# Side-chain swaps in a nanobody against yeast TUM1

The starting design is a 120-residue nanobody modelled against the sulfurtransferase TUM1 from Saccharomyces cerevisiae. CDR3 makes most of the contacts, supported by CDR1, CDR2 and the framework.

Target sequence: MPLFDLISPKAFVKLVASEKVHRIVPVDATWYLPSWKLDNKVDFLTKPRIPNSIFFDIDAISDKKSPYPHMFPTKKVFDDAMSNLGVQKDDILVVYDRVGNFSSPRCAWTLGVMGHPKVYLLNNFNQYREFKYPLDSSKVAAFSPYPKSHYESSESFQDKEIVDYEEMFQLVKSGELAKKFNAFDARSLGRFEGTEPEPRSDIPSGHIPGTQPLPYGSLLDPETKTYPEAGEAIHATLEKALKDFHCTLDPSKPTICSCGTGVSGVIIKTALELAGVPNVRLYDGSWTEWVLKSGPEWIAENRD

Starting nanobody: QVQLQESGGGLVQPGGSLRLSCAASGFTFSSYSMYWVRQAPEKGLEWVSTISSNGFETYYKDSVKGRFTVSRDNAKNTLYLQMNSLKPEDAAQYYCAAGWELYWQFAQYRGQGTQVTVSS

Predicted complex (target, then binder):
């Protein structure tokens, strides 16, 4: 069973019209790069949203004990946040973001890993707006229209979905990452090669040894920011990206995705899974954790 | 201090060609993805083309594929758009923009634009 399903704007509107038993809860999971100088909380409160939306704060709903951003939340952090948002276990969650399949895959994945039964990723809010489907343009003062609930997540799938730093480091140190895994980095080619700066000025660019560049933009429609939904288009998009970036994908090997801080890596993880690639995990700490824990001798630059 | 200056617009007949240029200064051009976007009268901005910082990745709106070619010269800090087989629907103010990744809507820098007019 996939942790979440893709849903088009048209199919979402049909679901809203036909679902009579379960509450449908749209989830605004917008996260902006710091360099964009935008405010996702202000945007949720003041700009049009899908009616009845809650706001899922990826920055706040993270492991509070970690010094690194966006680390996967503990059960307590997650359960408290879902309770405060008024989410119920039988709610149908439909996740979107204001950028276009940027941060919403991370949120949908988080919900699925924590065992929420029915999660959709909207493909996508940009298209939903383009098709002029219903929006709530009211200004609100709260991040949820629902009363507080008593949410308790079921068993977590973290062990199947997440690679931690220690595992990643041992794979790199032993040479096994390059030999036994398909390892992909969703960051731009320039950041991967060390020729383009990281958005965070105290983090050098470069890549984890043994990873291959697979910029997430190559797996989305560059205009609409949508995933391809037809089977031939899914495979054609992936094959073109692999060829353009000189990547290999061996279907008999497990796959690890990474990025800057564990948000955009889920964009390519989702695309790979849509294409039928099995055993895809996320290195959650990604480039930021790697650089800060490993030091400069474990940074690769330019493609070997 | 950052500047993007577009040039090369003008009046052309349907089927004609134009080459747009965008001269960049005040930032490290080779570190940024570049975009061409356009705006027809009383319409919103429309994405046309993206090129990655090293020039390897190029992307086009479907309606311009095969007719337009984006390129860049990082030694001259210049972005180009070769526009062939121009159609009336291509008439617009054309802007270059610089930013991160695929999301031209959040580009950090944008020029003043150059007008392309296509008349029969």

Numbering is sequential along each chain. Binder Glu101 pairs with target Arg191, while binder Tyr103 and Phe106 lie against a hydrophobic patch around target Trp36 and Val99. All structures and binding effects here are computed estimates, not measurements.

## Y103N

Binder Tyr103 contacts target Trp36, Val99, Phe102, Tyr216 and Lys225, and hydrogen-bonds to the target's Gly100 backbone. Variant Y103N is predicted to be a severely compromised binder. It has no reliable pose, and asparagine is probably too short and polar to replace the ring.

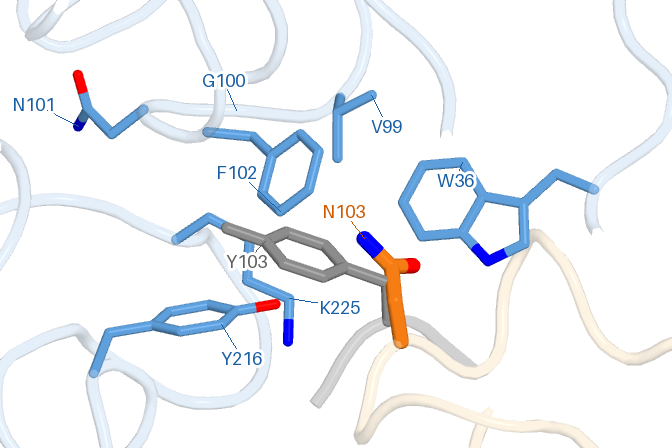
Y103N (old side chain gray, new orange), with target Trp36, Val99 and Tyr216 in blue. These views use one predicted model apiece and draw its polar contacts as dashes; only those that persist from model to model count as bonds in the text.

## E101Y

Besides its salt bridge, binder Glu101 touches and hydrogen-bonds to target Tyr216. Built from the same parent sequence, E101Y is computed to be much the weaker binder. Its placement is uncertain, but losing the charge opposite target Arg191 is a plausible cause.

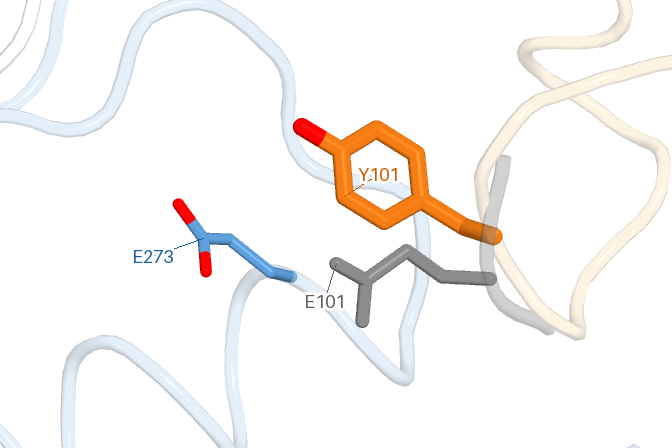
E101Y, with the old binder overlaid on the new pose and target Glu273 drawn.

## W100L

Trp100 in CDR3 rests on target Pro197. Once W100L is introduced, the predicted interaction stays about the same, and the parent sequence stands. Leucine only grazes target Ser35. The Glu101 salt bridge drops out while the binder's Leu102 backbone gains a hydrogen bond to target Lys225, possibly compensating.

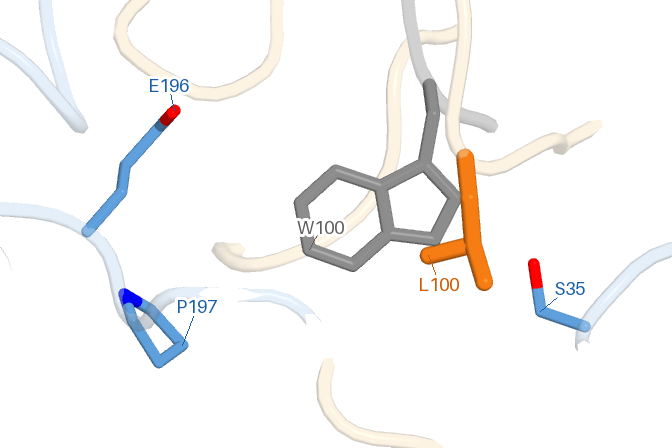
W100L with target Ser35 and Pro197.

## W100F

This swap replaces the same tryptophan on target Pro197 with a smaller ring. With W100F, the binder is expected to hold the target slightly more firmly, and it becomes the parent sequence. Phenylalanine settles against target Ser35, perhaps fitting there better than leucine does.

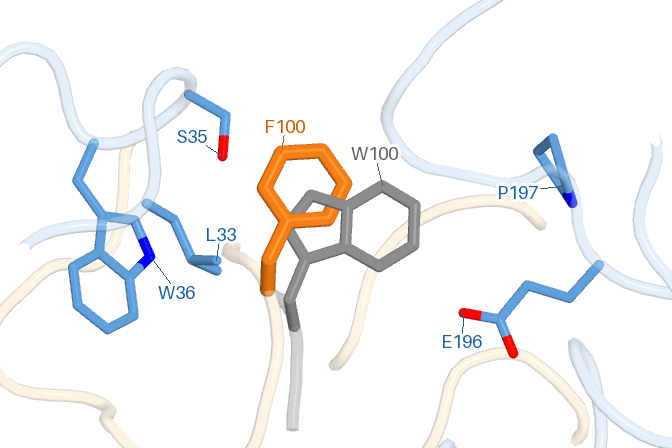
W100F with target Ser35, Trp36 and Pro197.

## E57I/Q108M

Glu57 in CDR2 hydrogen-bonds to the target's Leu189 backbone and touches its Pro215 and Phe245. Gln108 in CDR3 brushes target Ser35. This candidate is modelled as a far poorer binder, with no dependable pose. Isoleucine's side chain cannot supply that hydrogen bond, though either swap could be responsible.

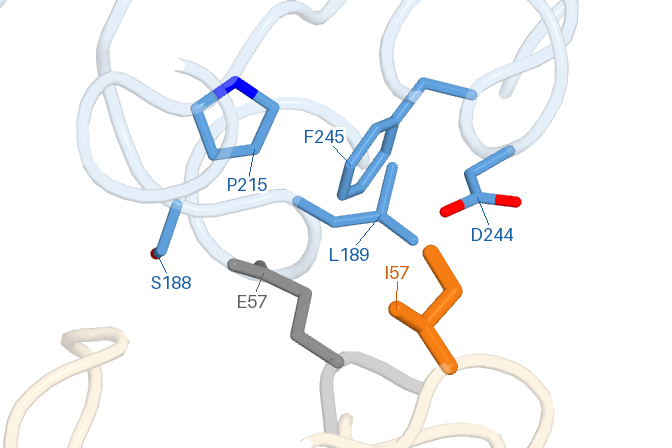
E57I with target Leu189, Pro215 and Phe245.

## E101K/Q108D

These swaps reverse the charge facing target Arg191 and put an acid in place of the glutamine near target Ser35. The candidate is predicted to be much weaker than the parent sequence. No clear pose emerges. Repulsion between lysine and arginine is a likely cause, but the aspartate's effect cannot be separated.

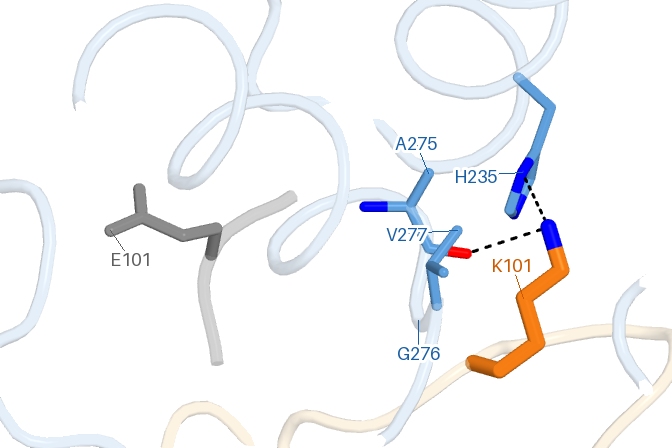
E101K, with the old binder overlaid on the new pose and target His235 and Val277 drawn.

## S31T/Q108E

Ser31 in CDR1 sits against target Pro197, and binder Gln108 skims target Ser35. Once both swaps are in, the computed interaction strengthens, and both are carried forward. The new residues keep the same partners, so the contacts offer little explanation. Threonine's extra methyl or glutamate's charge might help.

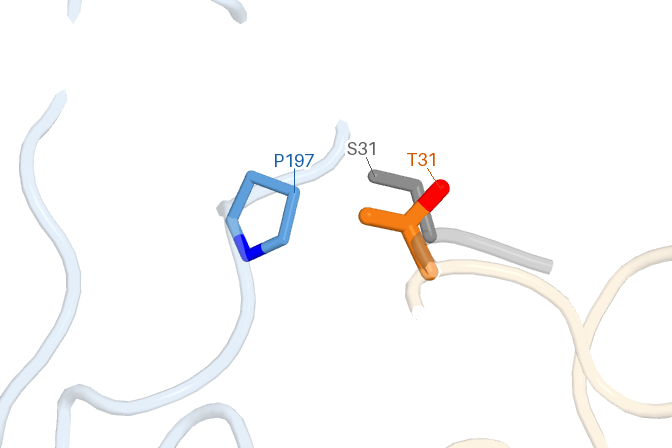
S31T with target Pro197.

## E101Q

Glutamine keeps the shape of binder Glu101, which engages target Arg191 and Tyr216, but removes its charge. With E101Q, the binder is predicted to hold the target far less firmly. Gln101 still touches and hydrogen-bonds to the tyrosine, but the salt bridge is gone. This suggests that the negative charge itself matters.

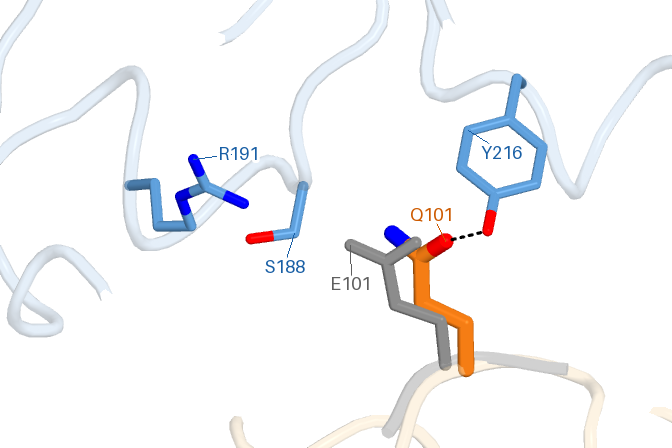
E101Q with target Arg191 and Tyr216.

## E101I/Y103L

Aliphatic side chains replace binder Glu101, the partner of target Arg191, and binder Tyr103, which spans target Trp36, Val99 and Tyr216. The variant is modelled as a badly impaired binder and cannot be placed reliably. Losing both charge and ring probably hurts, in line with the single swaps at these positions.

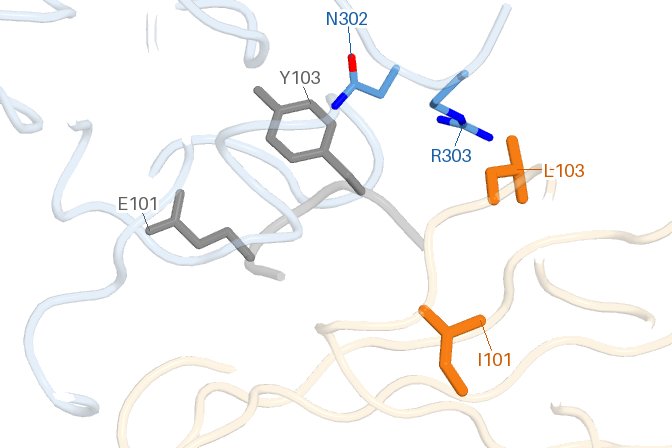
E101I/Y103L, with the old binder overlaid on the new pose and target Asn302 and Arg303 drawn.

## S33W/N54S/L102Y

Ser33 in CDR1 has no steady contact, and Asn54 in CDR2 only grazes target Leu189, Gly190, Glu193 and Glu196. Leu102 in CDR3 lies against target Gly217, Leu220 and Lys225. This candidate is predicted to be by far the stronger binder and becomes the parent sequence.

Binder Trp33 reaches target Ser188, and binder Ser54 hydrogen-bonds to target Glu196 through both backbone and side chain. Binder Tyr102 lies on target Tyr216 and Gly217, keeping the backbone hydrogen bond to target Lys225. Added aromatic surface and better polar pairing may both contribute, but no swap can be credited alone.

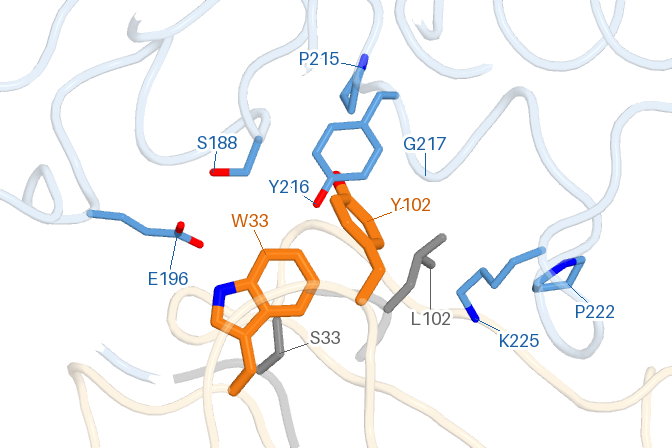
S33W and L102Y with target Ser188, Tyr216 and Gly217.

## W33S/S54N/E108H

In the new parent sequence, Trp33 meets target Ser188, Ser54 bonds to target Glu196, and Glu108 forms a salt bridge with target Lys37. Once these swaps are introduced, the modelled interaction weakens sharply. No trustworthy pose remains, plausibly because all those contacts are disturbed together.

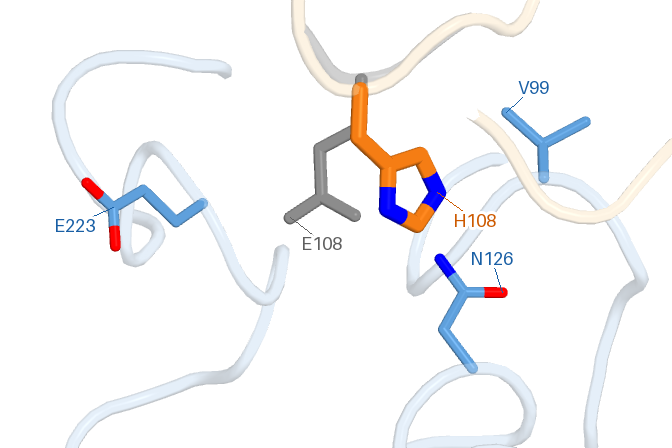
E108H, with the old binder overlaid on the new pose and target Val99, Asn126 and Glu223 drawn.

## Y59G/Y102K

Tyr59 in CDR2 covers target Gly217 and Pro222, while binder Tyr102 covers target Tyr216 and Gly217. With Y59G/Y102K, the binder's expected grip is far looser, and its pose is unresolved. Stripping both rings from this surface probably costs packing, and the lysine may be repelled by target Lys225.

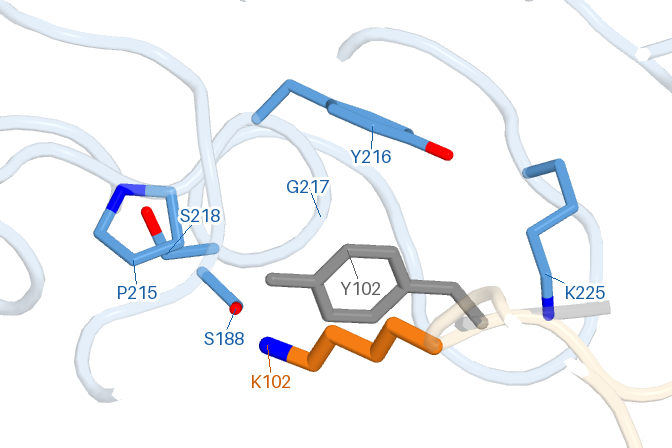
Y102K with target Tyr216, Gly217 and Lys225.

## W33S/S54N/F100Q

The partners of target Ser188 and Glu196 revert again, now alongside a swap of binder Phe100, which touches target Ser35 and hydrogen-bonds through its backbone to target Trp36. The variant is predicted to be a much poorer binder. Gln100 hydrogen-bonds to target Ser35, but binder Ser33 has no steady partner, and positions 53 and 54 lose their hydrogen bonds to target Glu196. Those losses may outweigh the new bond.

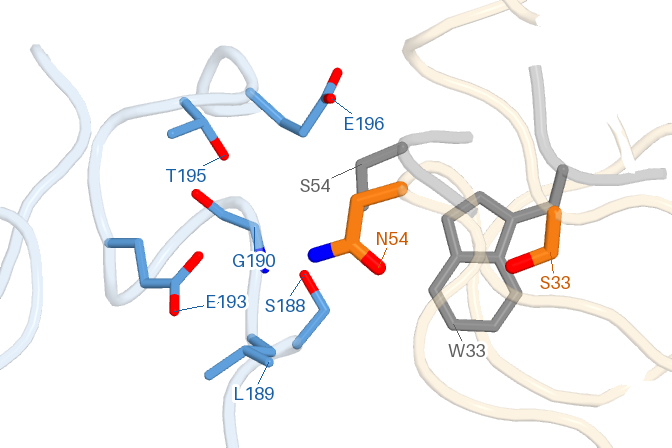
W33S and S54N with target Ser188 and Glu196.

## W33R/F100H/F106I

Binder Trp33 and Phe100 touch target Ser188 and Ser35 respectively, and Phe106 nestles among target Tyr32, Trp36, Leu38 and Val99. This candidate is computed to be far weaker than the parent sequence. Arg33 only brushes the target, His100 shifts to target Pro197, and Ile106 retains just target Trp36. Reduced aromatic packing is the likely cost, though each swap's share is unknown.

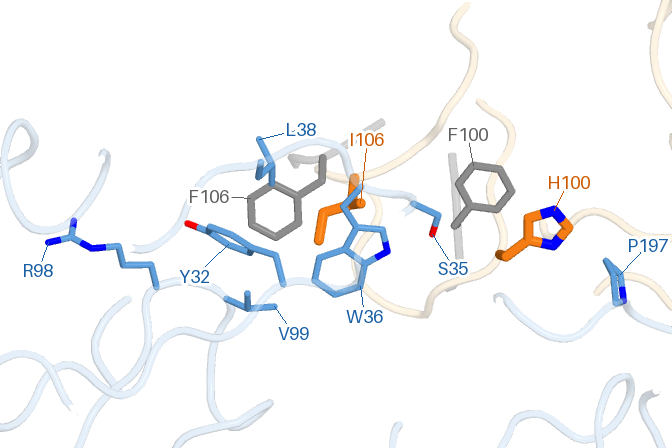
F100H and F106I with target Tyr32, Trp36 and Pro197.

## What TUM1 wants from a binder

The best candidate carries S31T/S33W/N54S/W100F/L102Y/Q108E. It has a confidently modelled interface and is predicted to bind far better than the start.

Final nanobody: QVQLQESGGGLVQPGGSLRLSCAASGFTFSTYWMYWVRQAPEKGLEWVSTISSSGFETYYKDSVKGRFTVSRDNAKNTLYLQMNSLKPEDAAQYYCAAGFEYYWQFAEYRGQGTQVTVSS

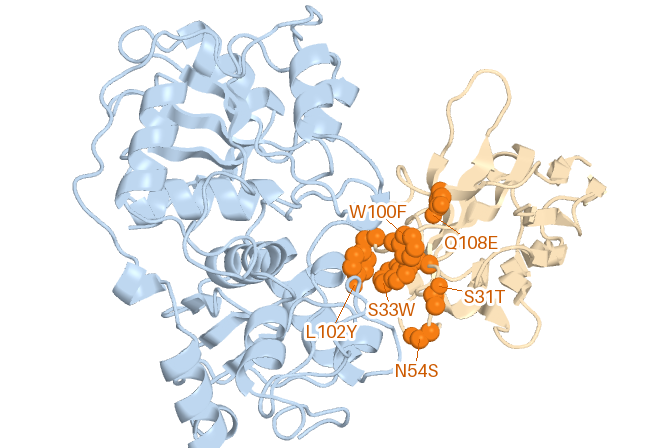
The final complex, with TUM1 pale blue, the binder pale orange and side chains that differ from the start as orange spheres.

The predictions most clearly favor glutamate at binder position 101, facing target Arg191, and tyrosine at 103, on the hydrophobic patch. At 100, phenylalanine has a slight edge over tryptophan.

On the less direct evidence of combined swaps, they favor aromatics at 33, 59, 102 and 106, a small hydrogen-bond donor at 54 for target Glu196, and glutamates at 57 and 108 for the target's Leu189 backbone and Lys37. They argue against neutralizing or reversing the charge at 101, even with glutamine, and against trading the rings on the hydrophobic patch for smaller side chains.